User: The target is Tetrapyrrole biosynthesis glutamyl-tRNA reductase dimerisation domain-containing protein, from Gemmatimonadota bacterium.

Target sequence: MVPVLKELRDQMERVRADEVARALHRMHLSPEDRAQLEHFSQALLNKFLHQPTVALKEAAGAGRGYGLLEALKRLFGLGPRDDA

Starting binder: MVLEEILQIFIKQFREFIEAAKKNKNSAVGLLVAQLIESMLKAFLLKFKRALENGEYVEELRKVYKEMKEIHEEIKEFIEELKKKS

In silico complex, binder last:
């Protein structure tokens, strides 16, 4: 459960960071406004992931997470990409 | 059962974020929110398309994929509207 959630969050964090970087190039923000934009976008991502995270933790705690975790791993390309 | 329920929660989040973006359409913040939503939707749609092409989770994904495509088109139209104003 936790590894799947972490990997999904990491994927979405990369999307967030890319969009913020593009915005910062266009906007010429002060250091303070840049910090506010970063914080705001992080809060948006956290809010976006909150309910799915709660639902996944509840399913895992109830023992209903077996097929669910595997499905999420396959849908989002998560889990070991072991080249070694 | 639970997979589609989880995916519907994501759809609800996307819809709520679109409404928030529309409230901020006259600012750089509103455009950022809209672009974040569009990029996240595109990432989800790409992954779901790959799963459907592989014949995986088709029953769970059919309605979800259609709905996310509709939301993606909605946000793309909104982004174009914002860009025309700038």
């Amino acid at each position: 459960m936790v590894p799947v959630l972490k990997e999904l969050r990491d994927q979405m964090e990369r999307v967030r960071a890319d969009e913020v970087a593009r915005a910062l190039h266009r906007m010429h923000l002060s250091p303070e406004d840049r910090a506010q934009l970063e914080h705001f976008s992080q809060a948006l991502l956290n809010k976006f992931l909150h309910q799915p995270t709660v639902a996944l933790k509840e399913a895992a705690g109830a023992g209903r997470g077996y097929g669910l975790l595997e499905a999420l791993k396959r849908l989002f390309g998560l889990g070991p990409r072991d080249d070694a | 059962m639970v997979l589609e329920e989880i995916l519907q929660i994501f759809i609800k989040q996307f819809r709520e974020f679109i409404e928030a973006a529309k409230k901020n359409k006259n600012s750089a913040v509103g455009l950022l929110v809209a672009q974040l939503i569009e990029s996240m939707l595109k990432a989800f749609l790409l992954k779901f398309k790959r799963a459907l092409e592989n014949g995986e989770y088709v029953e769970e994904l059919r309605k979800v994929y259609k709905e996310m495509k509709e939301i993606h088109e909605e946000i793309k139209e909104f982004i174009e509207e914002l860009k025309k104003k700038s």

Reply: All structures and binding outcomes here are computed predictions, not measurements.

User: What do the binder replacements F14M and F48R do in the first round?

Reply: Predicted binding is much weaker, so the parent sequence stays. Binder F14 originally rests against target F48, and binder F48 against target L75 and F76. The variant has no reliable bound structure. Putting a charge against that nonpolar pair may be costly, but either replacement could be responsible.

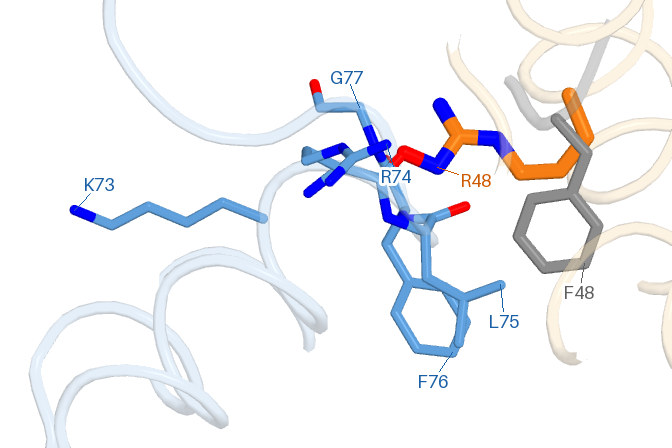
F48R near target L75 and F76, with the old side chain gray, the new one orange and target residues blue. These views use one predicted model apiece and draw its polar contacts as dashes; only those that persist from model to model count as bonds in the text.

User: What about Q35S, in the binder's second helix?

Reply: Predicted binding is essentially unchanged, and the replacement is not kept. Q35 hydrogen bonds to target R26, while the shorter serine only grazes target E19. That hydrogen bond appears dispensable.

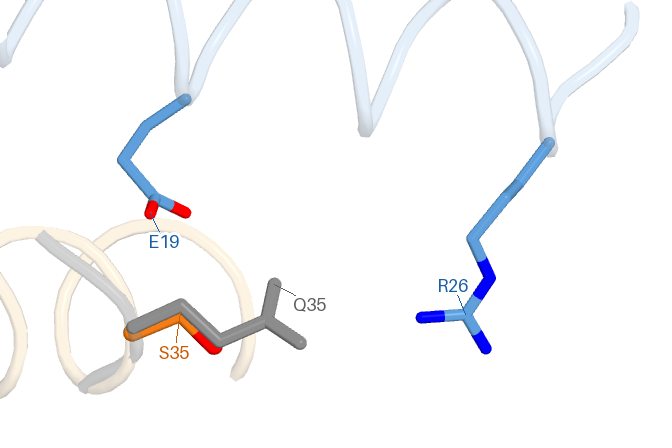
Q35S with target E19 and R26.

User: And F10A, in the first helix?

Reply: The binder is predicted to bind far worse. F10 lies against target L8, F48 and P52, and with alanine no dependable complex emerges. The ring probably fills a nonpolar space that a methyl group cannot.

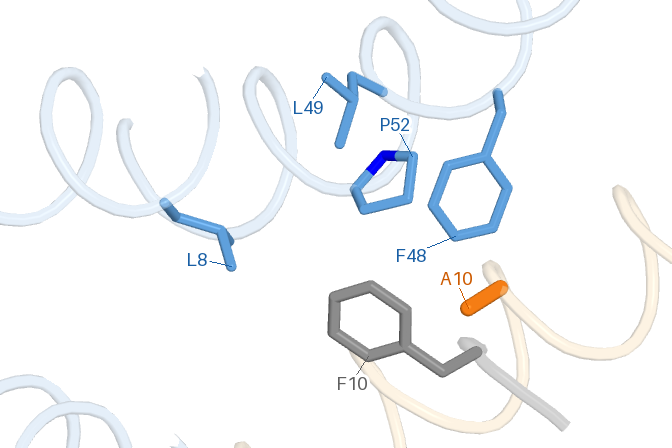
F10A with target L8, F48, L49 and P52.

User: How does the loop replacement E56W fare?

Reply: It makes little difference to predicted binding and is set aside. The salt bridge from E56 to target R74 gives way to tryptophan lying against that arginine, while binder R50 gains a hydrogen bond to its backbone. The new contacts may offset the lost one.

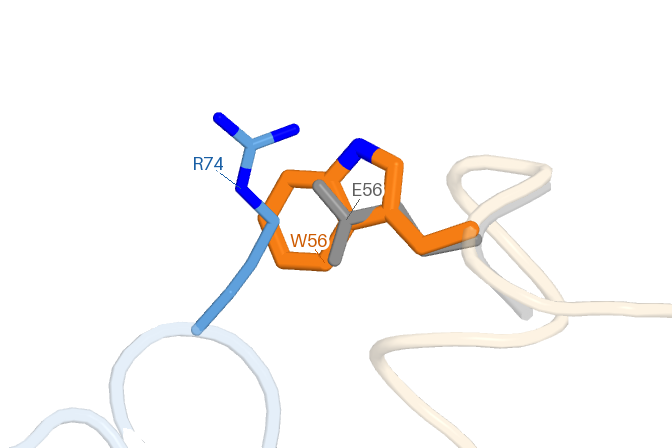
E56W beside target R74.

User: What happens with S39A and M40F together?

Reply: Predicted binding is stronger, and this becomes the parent sequence. Binder A39 still touches target E19 but lacks serine's hydrogen bond to it. M40 contacts target M12 and F48, whereas the phenylalanine meets M12, V15, R16 and L45. The ring plausibly fills this largely nonpolar patch better, though neither replacement is tested alone.

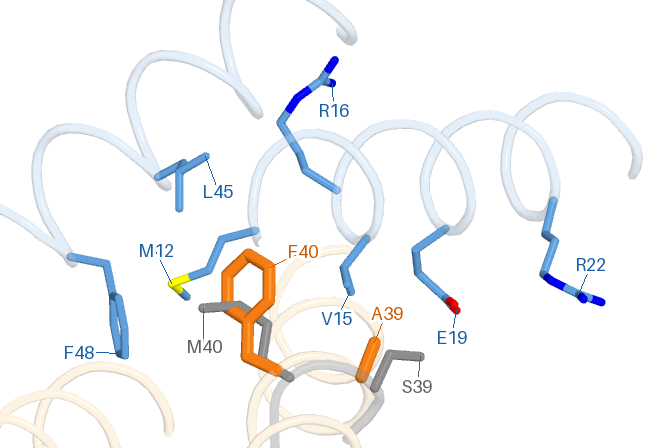
M40F and S39A with target residues including M12, V15, R16, E19 and L45.

User: What does Q13A do to that parent?

Reply: It leaves predicted binding much weaker. Binder Q13 hydrogen bonds to the backbone of target K47 and F48 and touches F48, Q51 and P52. Alanine retains only the F48 contact. Glutamine's reach and polar tip seem to anchor the first helix here.

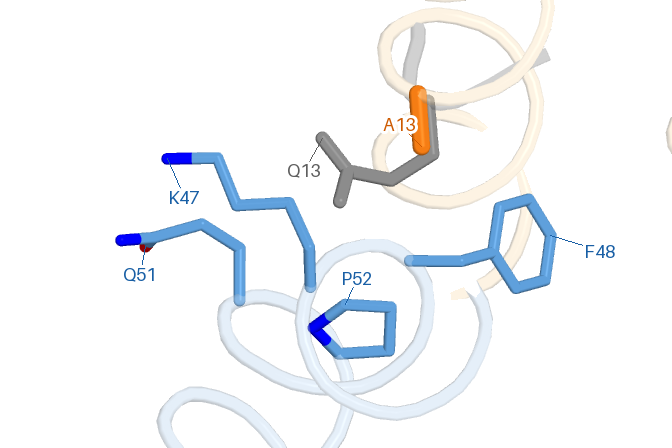
Q13A with target K47, F48, Q51 and P52.

User: Suppose the binder takes L7M and L61A.

Reply: It is predicted to bind much worse. Position 7 merely shifts from brushing target L75 to brushing L72. In the third helix, A61 gives up leucine's contact with target L75. Binder Y57 also loses L75 and binder F48 loses target F76, although binder K47 gains L75. Looser packing around this nonpolar pair may explain the drop, which cannot be assigned to one replacement.

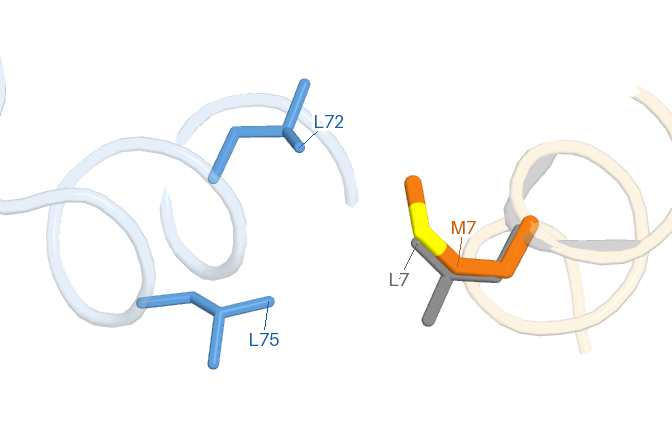
L7M near target L72 and L75.

User: How about L3W, K47F and E56W?

Reply: Predicted binding is far weaker. In the parent, L3 sits against target L68, A71 and L75, K47 against target F76, and E56 pairs with target R74. The variant cannot be placed on the target with confidence. Since E56W alone was neutral earlier, suspicion falls on the other bulky rings, which may not fit.

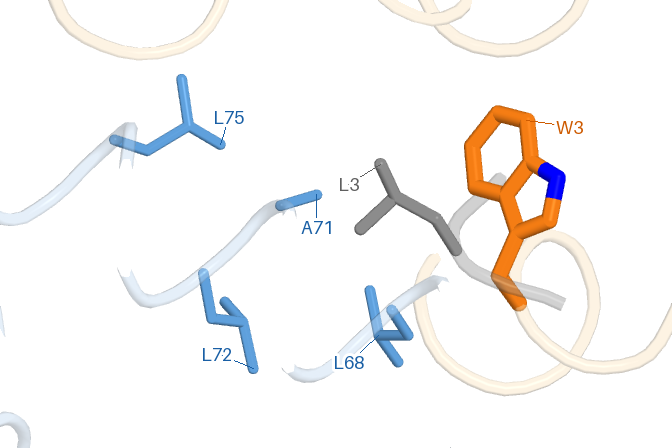
L3W with target L68, A71, L72 and L75.

User: And K66N, in the third helix?

Reply: Predicted binding stays about level, and the parent is retained. Neither lysine nor asparagine makes lasting contact with the target, which fits the lack of effect.

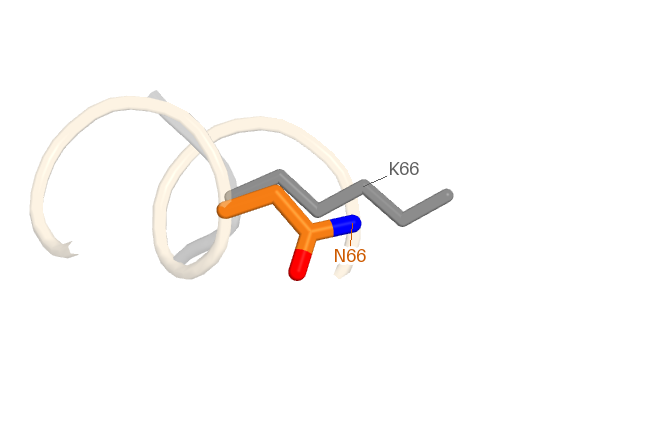
K66N, with no target residue close enough to draw.

User: What comes of F44Y?

Reply: The binder is predicted to bind worse. Tyrosine keeps phenylalanine's contacts with target M12 and F76 and adds a hydrogen bond to target Q11. Binder L7 and F10 also gain contacts, while binder F40 loses target R16. The contacts do not clearly explain the decline, though a hydroxyl may be awkward in this mostly nonpolar spot.

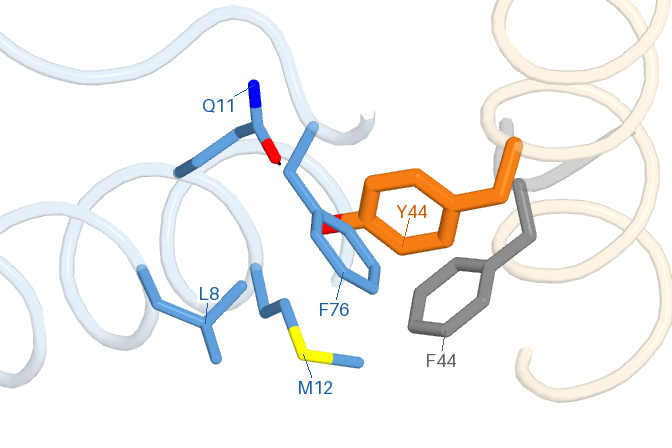
F44Y with target L8, Q11, M12 and F76.

User: What about pairing F14H with L36A?

Reply: Much weaker binding is predicted. Binder F14 normally meets target F48, and L36 lies along target R16 and E19. No trustworthy bound arrangement is found for the variant. A more polar ring and a shortened side chain could each erode nonpolar packing, and their effects are not separated.

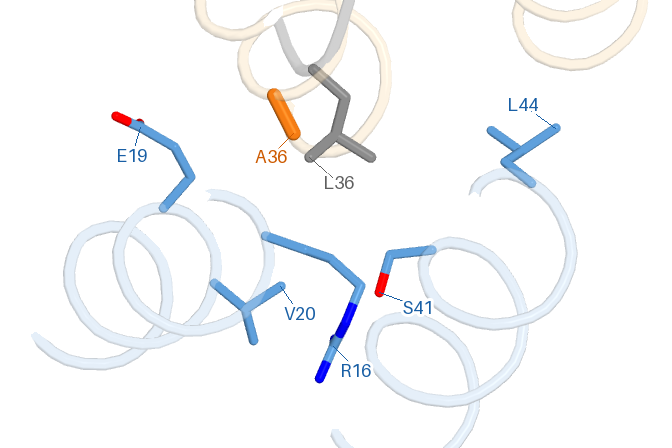
L36A with target R16, E19, V20, S41 and L44.

User: How does I6F do?

Reply: This variant is predicted to bind better and becomes the parent sequence. Isoleucine touches target A55, L56 and L68, while phenylalanine reaches P52, L56, L68 and L72. Binder M1 takes over from V2 against target L68, and binder Q13 loses target P52. The larger ring likely fills this hydrophobic pocket more completely.

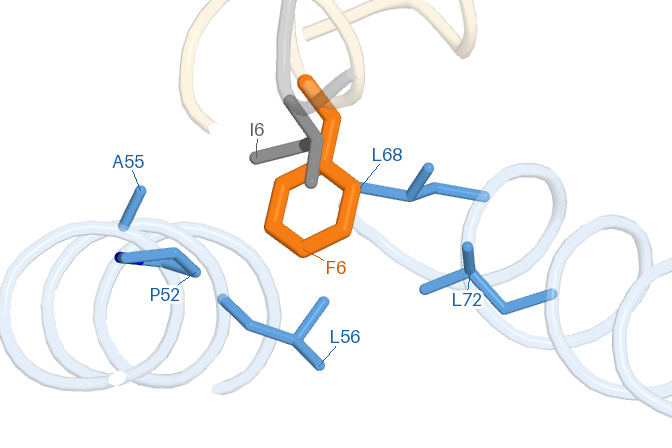
I6F with target P52, A55, L56, L68 and L72.

User: What follows from F17Q, A39N and Y57E?

Reply: Predicted binding is weaker. Of F17's partners, target L44, K47 and F48, glutamine keeps only L44. N39 adds a hydrogen bond to target E19. E57 keeps target A71 and forms a salt bridge with R74, but loses tyrosine's contact with L75. Binder Q13 also loses its backbone hydrogen bonds. Taken together, the new polar contacts apparently fail to repay those losses.

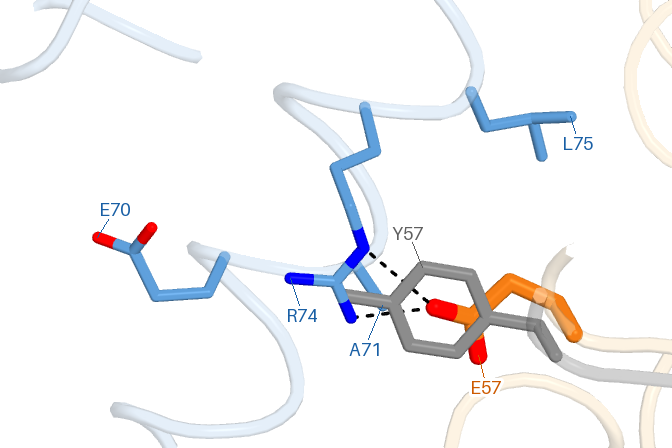
Y57E with target E70, A71, R74 and L75.

User: And the second-helix replacements A28N, Q35S and A43H?

Reply: Predicted binding is stronger, making this the parent sequence. N28 touches target M27, where alanine had no stable contact. S35 settles against target E19, which glutamine only skimmed along with R26. A43 just brushed target V15, but histidine rests against Q11 and V15 and hydrogen bonds to Q11. Binder L36 gains target V20, and binder F40 and F44 gain target F48. Q35S alone was neutral earlier, so the other replacements are likelier contributors, though neither is isolated.

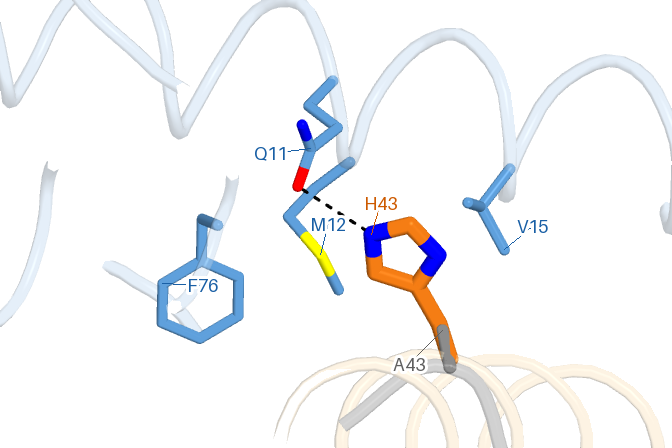
A43H with target Q11, M12, V15 and F76.

User: What do F40V, F48E and E56L do?

Reply: The result is predicted to bind worse. Binder V40 keeps target F48 but lets go of M12, V15, R16 and L45. Binder E48 scarcely reaches target L75 and loses F76. L56 leans on target R74 without a salt bridge. Removing both aromatic side chains is the likely cost, since giving up that salt bridge was tolerated with E56W.

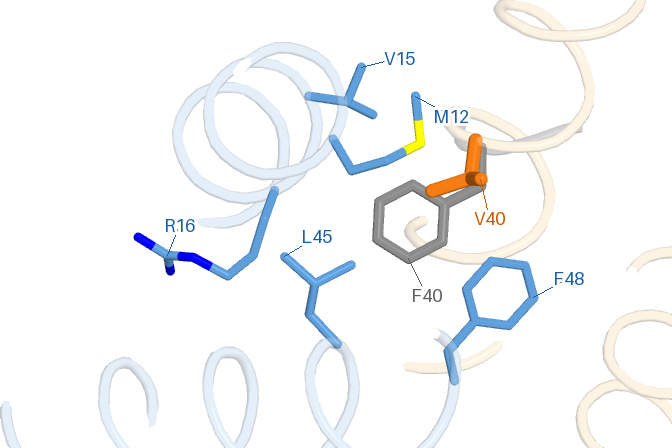
F40V with target M12, V15, R16, L45 and F48.

User: How about L31Y, V33I and N54R?

Reply: Predicted binding hardly moves, and they are not adopted. Y31 keeps leucine's contact with target M27, and I33 keeps valine's with target F40 and L44. Unlike asparagine, R54 engages the target, hydrogen bonding to the backbone of R74, but it also brings positive charges together. Those effects may cancel.

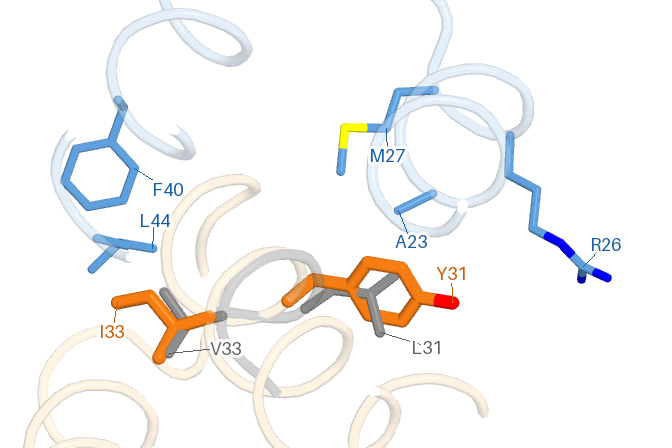
V33I and L31Y with target A23, R26, M27, F40 and L44.

User: And F6I, Q13F and V29L?

Reply: Weaker binding is predicted, so the parent stands. Binder I6 keeps target A55 and L68 but loses P52, L56 and L72. F13 touches target K47, F48 and Q51, yet cannot make glutamine's hydrogen bond to the K47 backbone. L29, like valine, meets target F40. A new salt bridge from binder E5 to target R64 does not rescue the design. The decline fits the earlier single replacements at positions 6 and 13, though the blame cannot be divided.

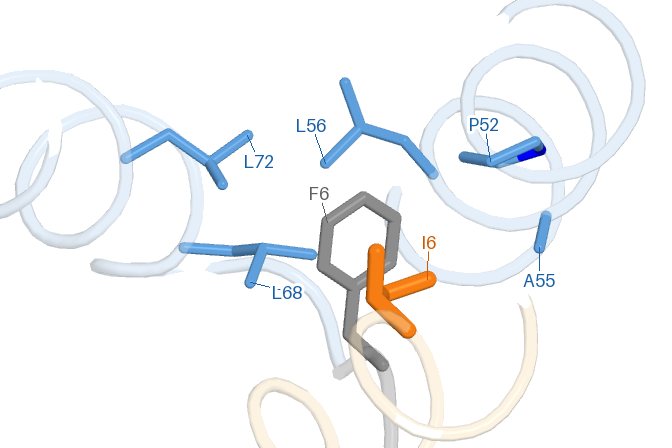
F6I with target P52, A55, L56, L68 and L72.

User: Which design comes out best overall?

Reply: The one carrying I6F, A28N, Q35S, S39A, M40F and A43H, which is predicted to bind far better than the starting binder.

Its sequence: MVLEEFLQIFIKQFREFIEAAKKNKNSNVGLLVASLIEAFLKHFLLKFKRALENGEYVEELRKVYKEMKEIHEEIKEFIEELKKKS

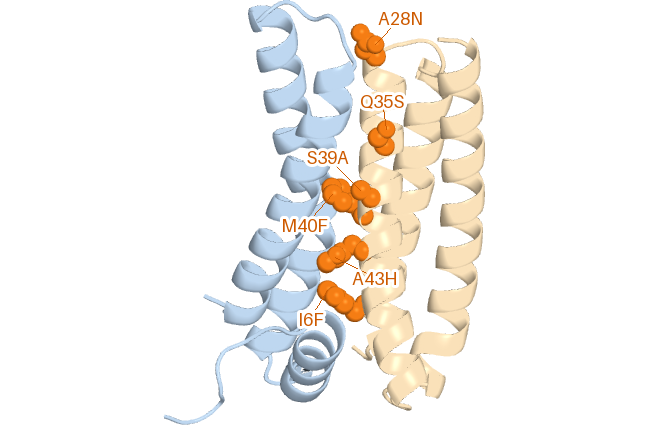
The whole final complex, with the target pale blue, the binder pale orange and side chains that differ from the start as orange spheres.

User: What does this target want from a binder?

Reply: The predictions favor broad hydrophobic packing with a few well-placed polar groups. In the binder's first helix, the evidence from single replacements is clearest: phenylalanine at 6 for the pocket around target L56, L68 and L72, phenylalanine at 10 against target F48 and P52, and glutamine at 13 to hydrogen bond to the backbone of target K47.

In the second helix, they favor phenylalanine over tyrosine at 44. Phenylalanine at 40, over target M12, V15 and L45, and histidine at 43, beside target Q11, both belong to favorable combinations. Grouped replacements also suggest keeping binder F14 and F17 against target F48, L36 along target R16 and E19, and L3, F48, Y57 and L61 around target L75. Binder positions 35, 56 and 66 tolerate the replacements tried singly.

The predictions argue against shrinking the central nonpolar side chains, putting charges against target L75 and F76, or giving up packing for an extra hydrogen bond or salt bridge. Added bulk looks useful where there is space to fill, as at position 6, but the combination with new rings at 3 and 47 fares poorly.